Mutational analysis of a minibinder against a bacterial tRNA methyltransferase

The target is a putative bacterial tRNA (cytidine(34)-2'-O)-methyltransferase, with the sequence: MFHIILFEPEIPPNAGNIIRLSVNTGCNLHFIEPLGFTLDEKGFKRAGMDYMKKKNVSIWPNLDNCIQNINSKNFYSISTKGKTRYSDIAFEKNDVFIFGPESRGLPSSTREKYNSLYIPMKSDGRSLNLANAVSIIVYEAWRKNNFQ

The starting minibinder has the sequence: NEDADIFLLILFVVFKMIQKQEKKSTKKEDVEKMKKSLIQLLNMVEKDYNFDEYQGELEKISKKFKKDVKNAKSMKELIKIFEKYFKKYVKLFQ

Backbone model:
Amino acid sequence: MFHIILFEPEIPPNAGNIIRLSVNTGCNLHFIEPLGFTLDEKGFKRAGMDYMKKKNVSIWPNLDNCIQNINSKNFYSISTKGKTRYSDIAFEKNDVFIFGPESRGLPSSTREKYNSLYIPMKSDGRSLNLANAVSIIVYEAWRKNNFQ
Amino acid sequence: NEDADIFLLILFVVFKMIQKQEKKSTKKEDVEKMKKSLIQLLNMVEKDYNFDEYQGELEKISKKFKKDVKNAKSMKELIKIFEKYFKKYVKLFQ
């Protein structure tokens, strides 16, 4: 399946919906949290980490560390400022989709480092809910792979 | 129960989001935004997930959890509240 990277997500309900989506589609889900884990809650961290591993969810201190640990040919940033329409891509197994924080989107340096994709919208200056954007990209990519 | 596993995973990830926000901001507005988002999350899970096998016990825990979230005045308090109720959910799902 695909890899979903959430760069510094901000809104718990969106994270909840995306976690459920990733589990139900078999995607690998990656959270970029610069402050990372602190190991001060031994038993709870261990239990939480066991569930994360079991469901293919990971947390990383930065994007570069996350990407270095993913074996893929194609890395896409998803942004309203993307250069290519998402539906024009021939998505492949293990493709990586990088989404920014809800309030700001991806920094331009990060967006421009990867092949940038946009989801078409009728209104300029508005963005989709993060969980909706993830769903649109994942299911189009999966459709192009015949839901296999 | 698959829904229980997903719920615990969501809570753990959200706990990390709160810890991050605690270190970034102490603004009262940010605390209130987080509280509203957490209530929305808990209500969504309660509506959309199947916890029937726990015979209403999850709903009792979640009611108290939401009450404590509504009364919290800082991210540090939210962190402690999450630790408390995460333990209760783990015990219920055993």
């Amino acid at each position: 399946m695909f890899h979903i990277i959430l760069f510094e997500p901000e809104i718990p309900p969106n994270a909840g919906n995306i976690i459920r989506l990733s589990v139900n589609t078999g995607c690998n889900l990656h959270f970029i949290e610069p402050l990372g884990f602190t190991l001060d809650e031994k038993g709870f961290k261990r239990a939480g980490m066991d569930y994360m591993k079991k469901k293919n969810v990971s947390i990383w201190p930065n994007l570069d560390n996350c990407i270095q640990n993913i074996n893929s040919k194609n890395f896409y940033s998803i942004s309203t400022k993307g250069k290519t329409r998402y539906s024009d891509i021939a998505f492949e197994k293990n493709d990586v989709f990088i989404f920014g924080p809800e309030s700001r989107g991806l920094p331009s340096s990060t967006r421009e480092k990867y092949n940038s994709l946009y989801i078409p919208m009728k209104s300029d200056g508005r963005s989709l809910n993060l969980a909706n954007a993830v769903s649109i990209i994942v299911y189009e990519a999966w459709r192009k792979n015949n839901f296999q | 129960n698959e829904d229980a596993d997903i719920f615990l995973l969501i809570l753990f990830v959200v706990f990390k989001m709160i810890q991050k926000q605690e270190k970034k901001s102490t603004k009262k507005e940010d605390v209130e935004k987080m509280k509203k988002s957490l209530i929305q999350l808990l209500n969504m899970v309660e509506k959309d997930y199947n916890f029937d096998e726990y015979q209403g016990e999850l709903e009792k825990i979640s009611k108290k959890f939401k009450k404590d979230v509504k009364n919290a005045k800082s991210m540090k308090e939210l962190i402690k509240i999450f630790e408390k109720y995460f333990k209760k959910y783990v015990k219920l799902f055993q």

All structures and binding effects described here are computed, and none has been measured.

The first round tests V14N in helix 1 of the binder, where Val14 rests against target Pro12. The variant is predicted to bind far worse and is dropped, leaving the starting design as the baseline. No reliable pose emerges, so the reason can only be inferred: a polar amide is probably a poor partner for the nonpolar proline ring.

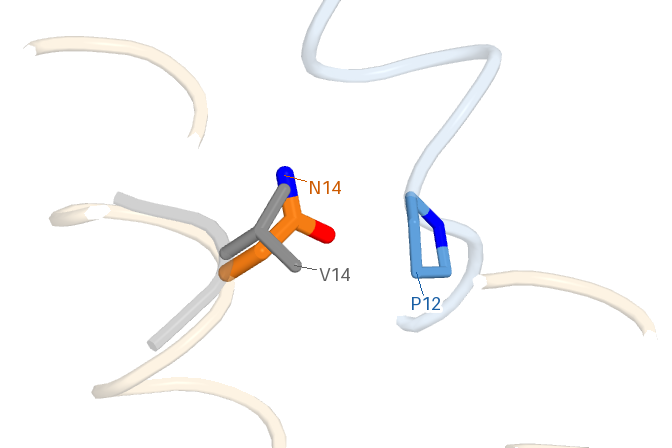
V14N beside target Pro12, with the old side chain in gray, the new one in orange and target residues in blue. Only one of the repeated predictions is pictured each time, with dashes for its possible hydrogen bonds; the text follows the consensus of the predictions, so the two can differ.

Y49E replaces a binder loop tyrosine that lies against target Arg20. Predicted binding is weaker than that of the baseline. Glu49 forms a salt bridge with the arginine, but binder Phe12, Phe15 and Lys20 each lose a contact elsewhere. An exposed charge pair apparently does not make up for the broad surface of an aromatic ring.

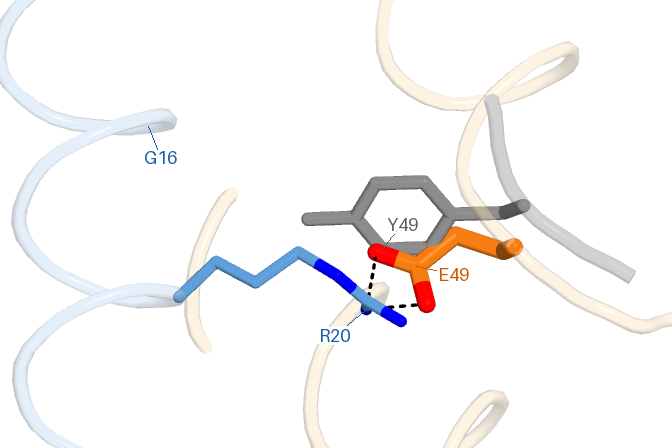
Y49E with target Gly16 and Arg20.

M17V alters helix 1 where Met17 nestles among target Glu10, Ile11, Pro12 and Ala15. Modelled binding deteriorates sharply. Of these partners Val17 reaches only Glu10, and binder Lys20 loses its hydrogen bond to the backbone of target Pro9. The short, branched valine seems unable to fill the space that methionine occupies.

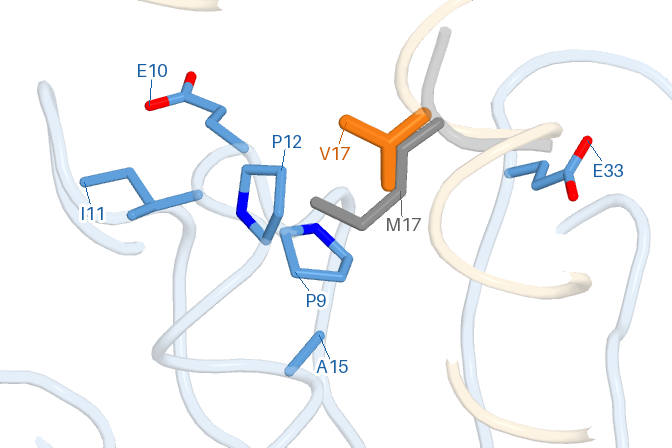
M17V with target Pro9 through Pro12, Ala15 and Glu33.

In helix 2 of the binder, L41F changes a leucine that covers target Pro12 and Pro13. The mutation is computed to reduce affinity greatly. Despite its size, Phe41 only grazes Pro13, and binder Met17 loses touch with target Ala15 amid other shifts. The rigid ring may fit poorly here and disturb the seating of the neighbouring helix.

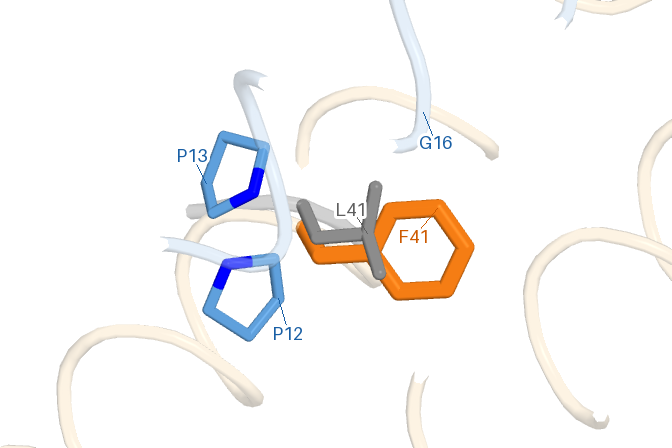
L41F with target Pro12, Pro13 and Gly16.

Q19N shortens a helix 1 glutamine that has only glancing contact with target Thr38 and Glu41. The prediction is neither gain nor loss, and the baseline stands. Asn19 makes no persistent contact with the target, which suggests that the original side chain contributes little in this design.

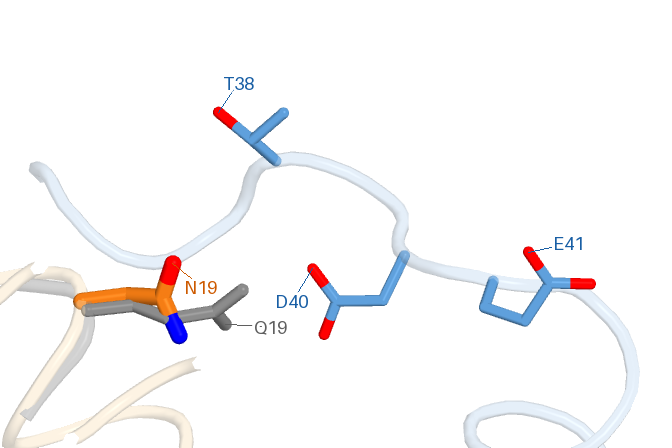
Q19N with target Thr38, Asp40 and Glu41.

M17N returns to the binder methionine that lies among target Glu10, Ile11, Pro12 and Ala15. Binding is predicted to be far weaker than that of the baseline. The complex cannot be modelled with confidence, but asparagine is both shorter and more polar than methionine, and it probably leaves this largely nonpolar patch poorly covered.

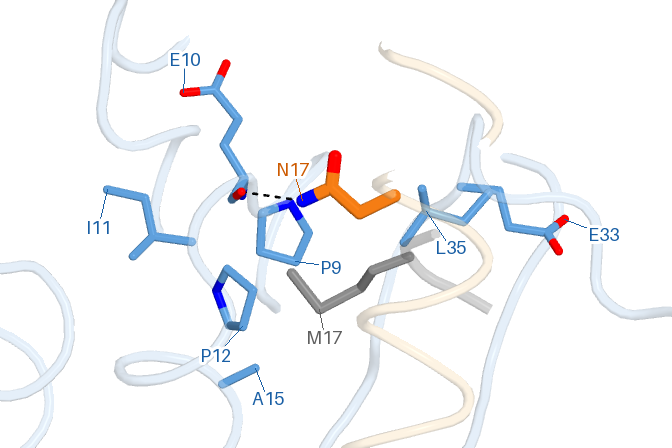
M17N with target Pro9 through Pro12, Ala15, Glu33 and Leu35.

Q19H puts an imidazole ring where binder Gln19 brushes target Thr38 and Glu41. Computed binding holds steady, and the mutation is not carried forward. His19 merely skims target Leu39, while small gains and losses of packing appear elsewhere. Position 19 again behaves like a tolerant site on the rim.

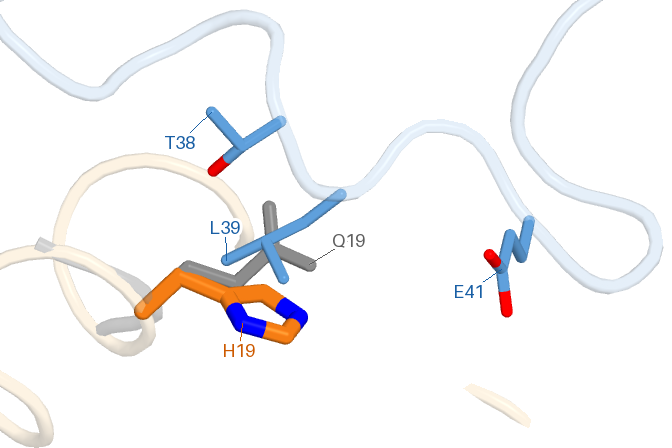
Q19H with target Thr38, Leu39 and Glu41.

The next round tests K20R in helix 1. Binder Lys20 forms a salt bridge with target Glu33 and a hydrogen bond to the backbone of target Pro9. The mutation is predicted to enhance affinity, and the variant becomes the baseline. The new arginine retains both interactions and also lies against target Glu8. Its longer side chain and flat guanidinium group plausibly add contact surface while preserving the charge that suits this acidic site.

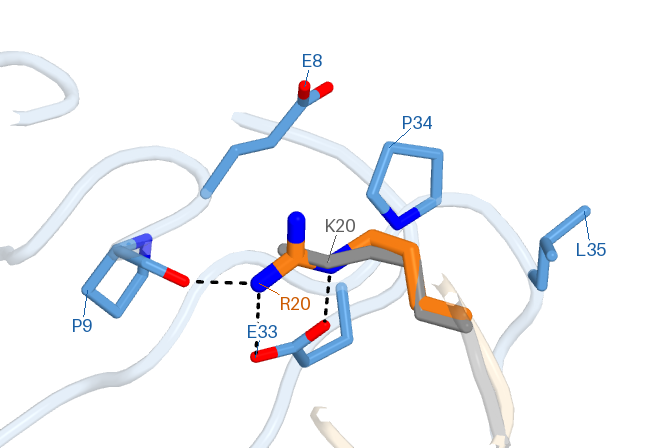
K20R with target Glu8, Pro9, Glu33, Pro34 and Leu35.

I6S changes an isoleucine early in helix 1 that meets target Val23. The variant is expected to bind worse than the K20R baseline and is set aside. Ser6 makes only faint contact with target Val23 and Lys55, so the likely cost is the hydrophobic packing that a small polar side chain cannot supply.

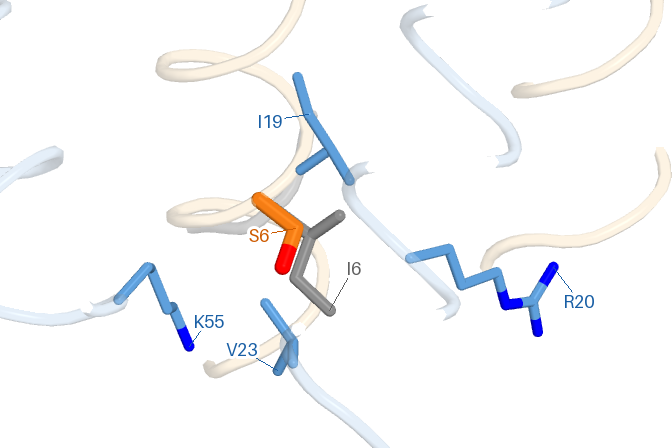
I6S with target Ile19, Arg20, Val23 and Lys55.

Near the binder's amino terminus, E2W replaces a glutamate that pairs with target Lys55. Predicted binding is on par with that of the baseline, which is retained. Trp2 rests on target Val23 and hydrogen-bonds to target Asn24, while binder Asp5 takes over the salt bridge to Lys55. One set of interactions seems to be traded for another of similar value.

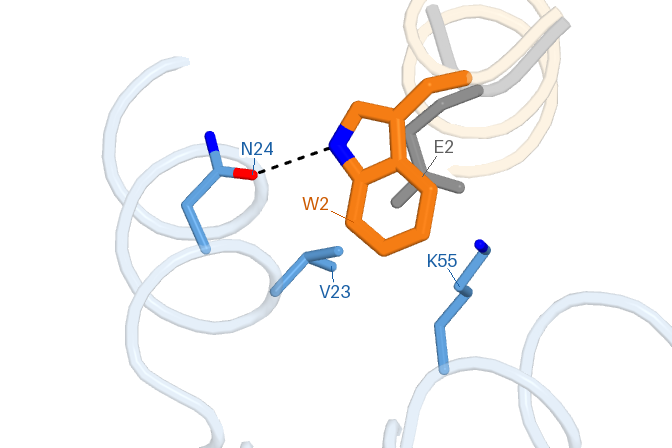
E2W with target Val23, Asn24 and Lys55.

V14L enlarges the helix 1 valine that sits against target Pro12. Modelled binding falls far below the baseline. Leu14 still touches the proline, so the contacts do not explain the result. Taken with V14N, it suggests that nonpolar character is not enough and that the site also depends on the compact shape of valine.

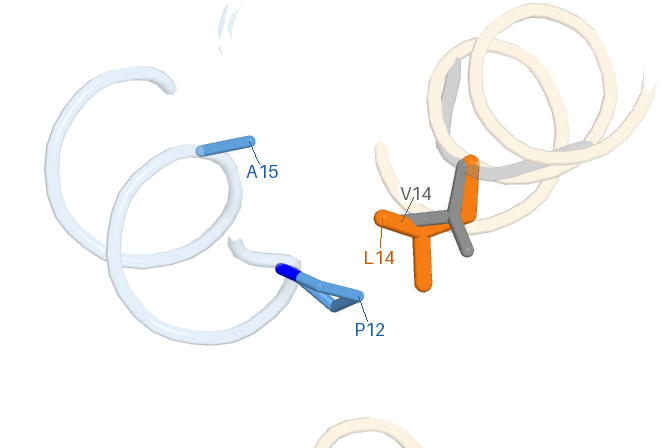
V14L with target Pro12 and Ala15.

M17R introduces a long, charged side chain where binder Met17 contacts target Glu10, Ile11, Pro12 and Ala15. The computed effect is a large loss of affinity, and no dependable pose is obtained. Even with a glutamate nearby, burying a charge here is probably costly. The valine, asparagine and arginine variants together point to a need for both reach and nonpolar character.

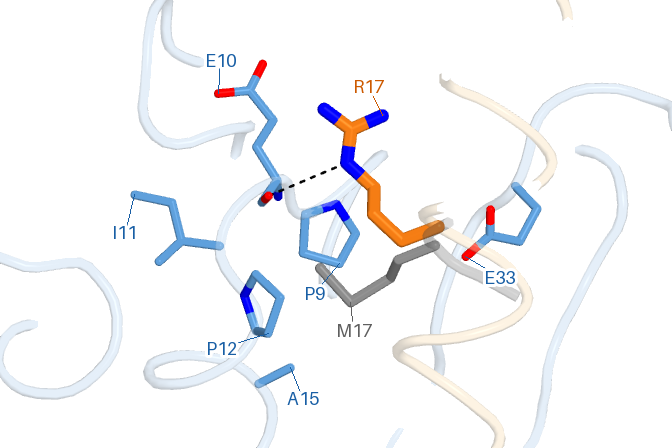
M17R with target Pro9 through Pro12, Ala15 and Glu33.

F15Y adds a hydroxyl to Phe15 of helix 1, which in the current baseline leans on target Phe44. The variant shows no predicted gain or loss and is not adopted. Tyr15 keeps that contact and hydrogen-bonds to target Glu41, while binder Leu9 loses contact with target Tyr51. The new bond may do little more than replace bonds to water.

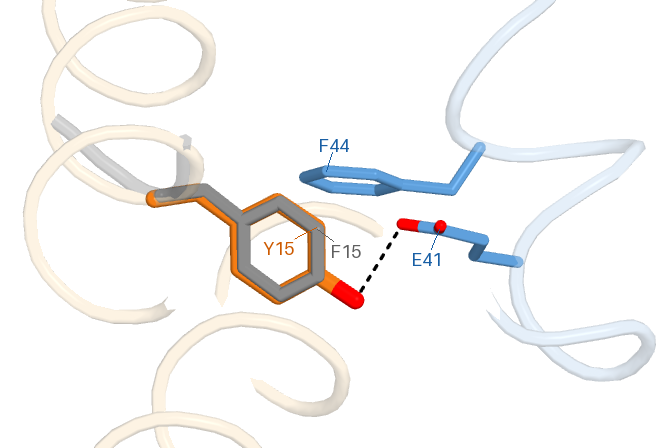
F15Y with target Glu41 and Phe44.

L9M changes a helix 1 leucine surrounded by target Ile19, Tyr51, Met52, Lys55 and Val57. Computed binding matches that of the baseline, so leucine stays. Met9 keeps all of these partners except Lys55, and the pocket appears to accept a flexible hydrophobic side chain of similar volume.

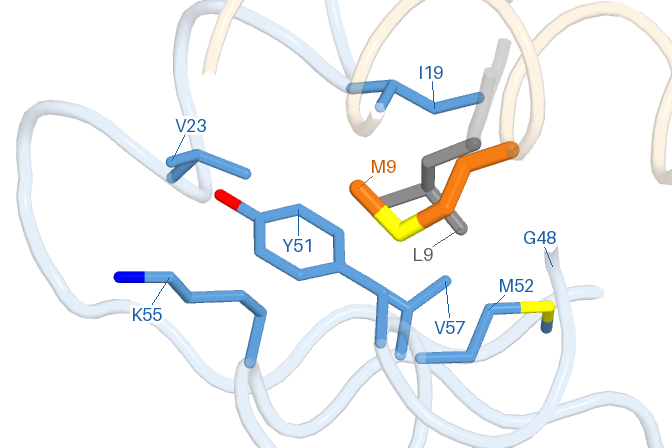
L9M with target Ile19, Val23, Gly48, Tyr51, Met52, Lys55 and Val57.

L41M makes the same exchange in helix 2, where binder Leu41 covers target Pro12 and Pro13. Predicted binding holds steady, and the baseline is unchanged. Met41 contacts both prolines, although binder Met44 parts from target Asn17. Methionine can presumably bend to follow a surface that phenylalanine fits poorly.

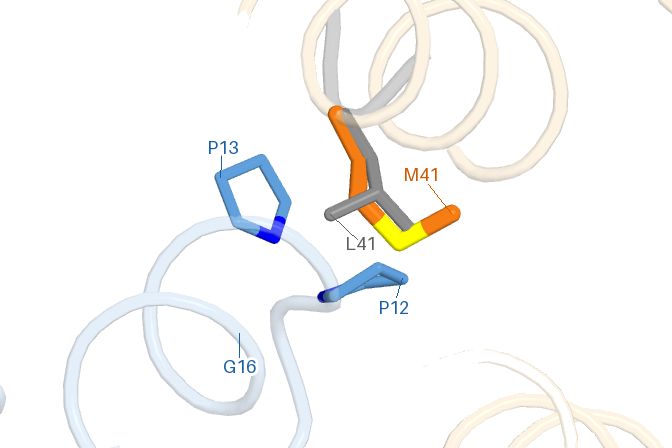
L41M with target Pro12, Pro13 and Gly16.

E83K reverses a charge in helix 4 of the binder, where Glu83 only just reaches target Phe44. The mutation is predicted to raise affinity and joins K20R in the baseline. Lys83 forms salt bridges with target Asp40 and Glu41 and lies along the latter, and binder Lys16 gains a hydrogen bond to the backbone of target Leu35. Since Glu83 sits close to target Glu41 in the starting design, the likely explanation is that attraction replaces repulsion.

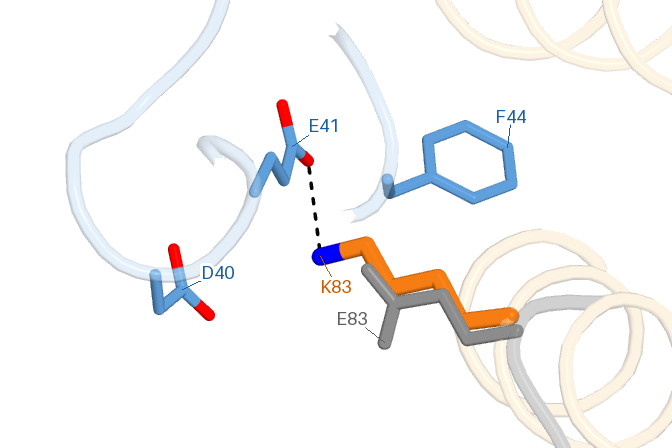
E83K with target Asp40, Glu41 and Phe44.

K16A truncates a helix 1 lysine that touches target Glu33 and Phe37 and hydrogen-bonds to the backbone of target Leu35 and Gly36. The variant is modelled as binding neither better nor worse, and lysine is retained. Ala16 keeps only the Phe37 contact. Adjustments nearby may compensate, as binder Phe12 reaches target Leu39 and binder Gln19 moves its hydrogen bond from target Glu41 to the backbone of Thr38. A well-connected residue is thus not necessarily an essential one.

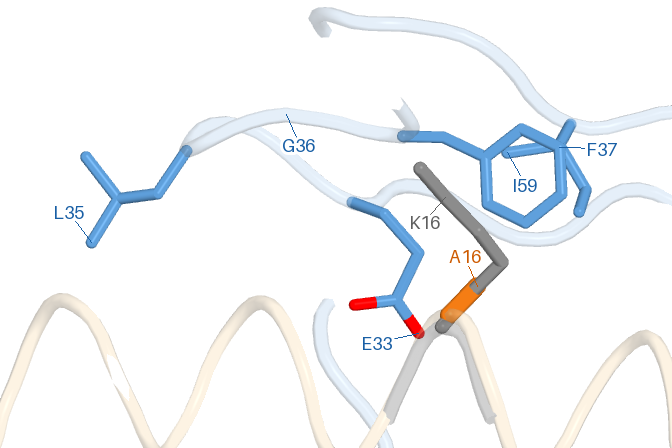
K16A with target Glu33, Leu35, Gly36, Phe37 and Ile59.

F15V removes the ring of binder Phe15, which now contacts both Glu41 and Phe44 of the target. Predicted binding is stronger than that of the baseline, and the mutation is kept. Val15 still touches Phe44, and binder Lys83 now settles against that same ring while giving up its salt bridge to target Asp40. The smaller side chain may ease crowding around the lysine, although the contacts do not establish this.

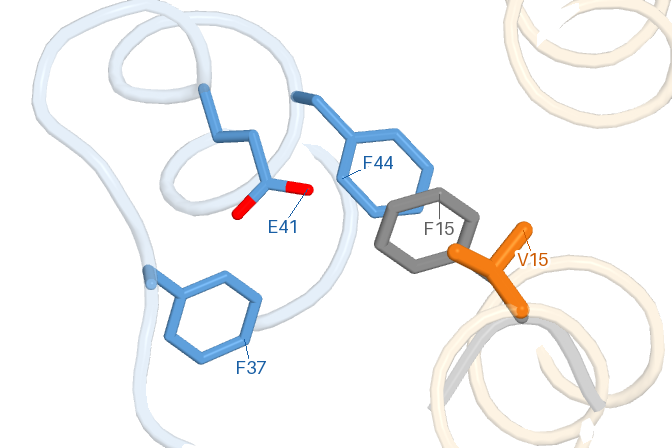
F15V with target Phe37, Glu41 and Phe44.

The best design overall carries F15V+K20R+E83K and is predicted to bind far better than the starting design. Its sequence is: NEDADIFLLILFVVVKMIQRQEKKSTKKEDVEKMKKSLIQLLNMVEKDYNFDEYQGELEKISKKFKKDVKNAKSMKELIKIFKKYFKKYVKLFQ

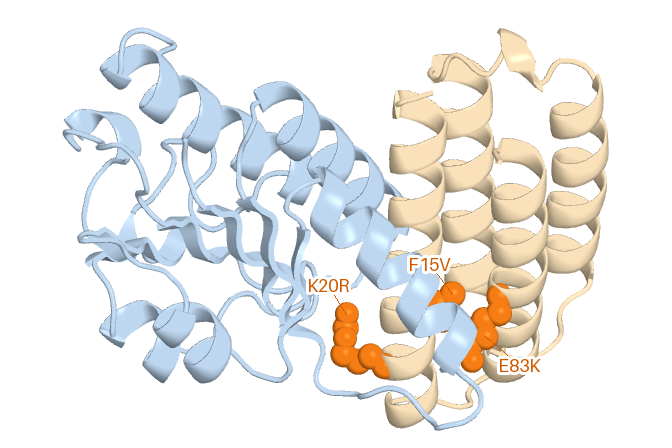
The whole final complex, with the target in pale blue, the binder in pale orange and the side chains changed by F15V+K20R+E83K as orange spheres.

The predictions favor a binder that fits closely around target Pro12 and Pro13 with nonpolar side chains of particular shapes: a compact valine at position 14, a long methionine at 17, and leucine or methionine at 41. Further along the interface, they favor a hydrophobic residue at binder position 6 against target Val23, leucine or methionine at 9 beside target Ile19 and Met52, and tyrosine over glutamate at 49 against target Arg20. Binder Ile10, Phe12, Val13 and Phe86 also make hydrophobic contacts in the model, although no round tests them.

Around this core, the predictions favor positive charge facing the target's acidic residues, with arginine at binder position 20 beside target Glu8 and Glu33, and lysine at 83 beside target Glu41. With that lysine present, valine is preferred to phenylalanine at binder position 15, while positions 2, 16 and 19 tolerate the mutations tried. The changes to avoid in the binder are polar or larger residues at 14, short or charged ones at 17, an aromatic ring at 41, a small polar residue at 6, and negative charge at 49 or 83.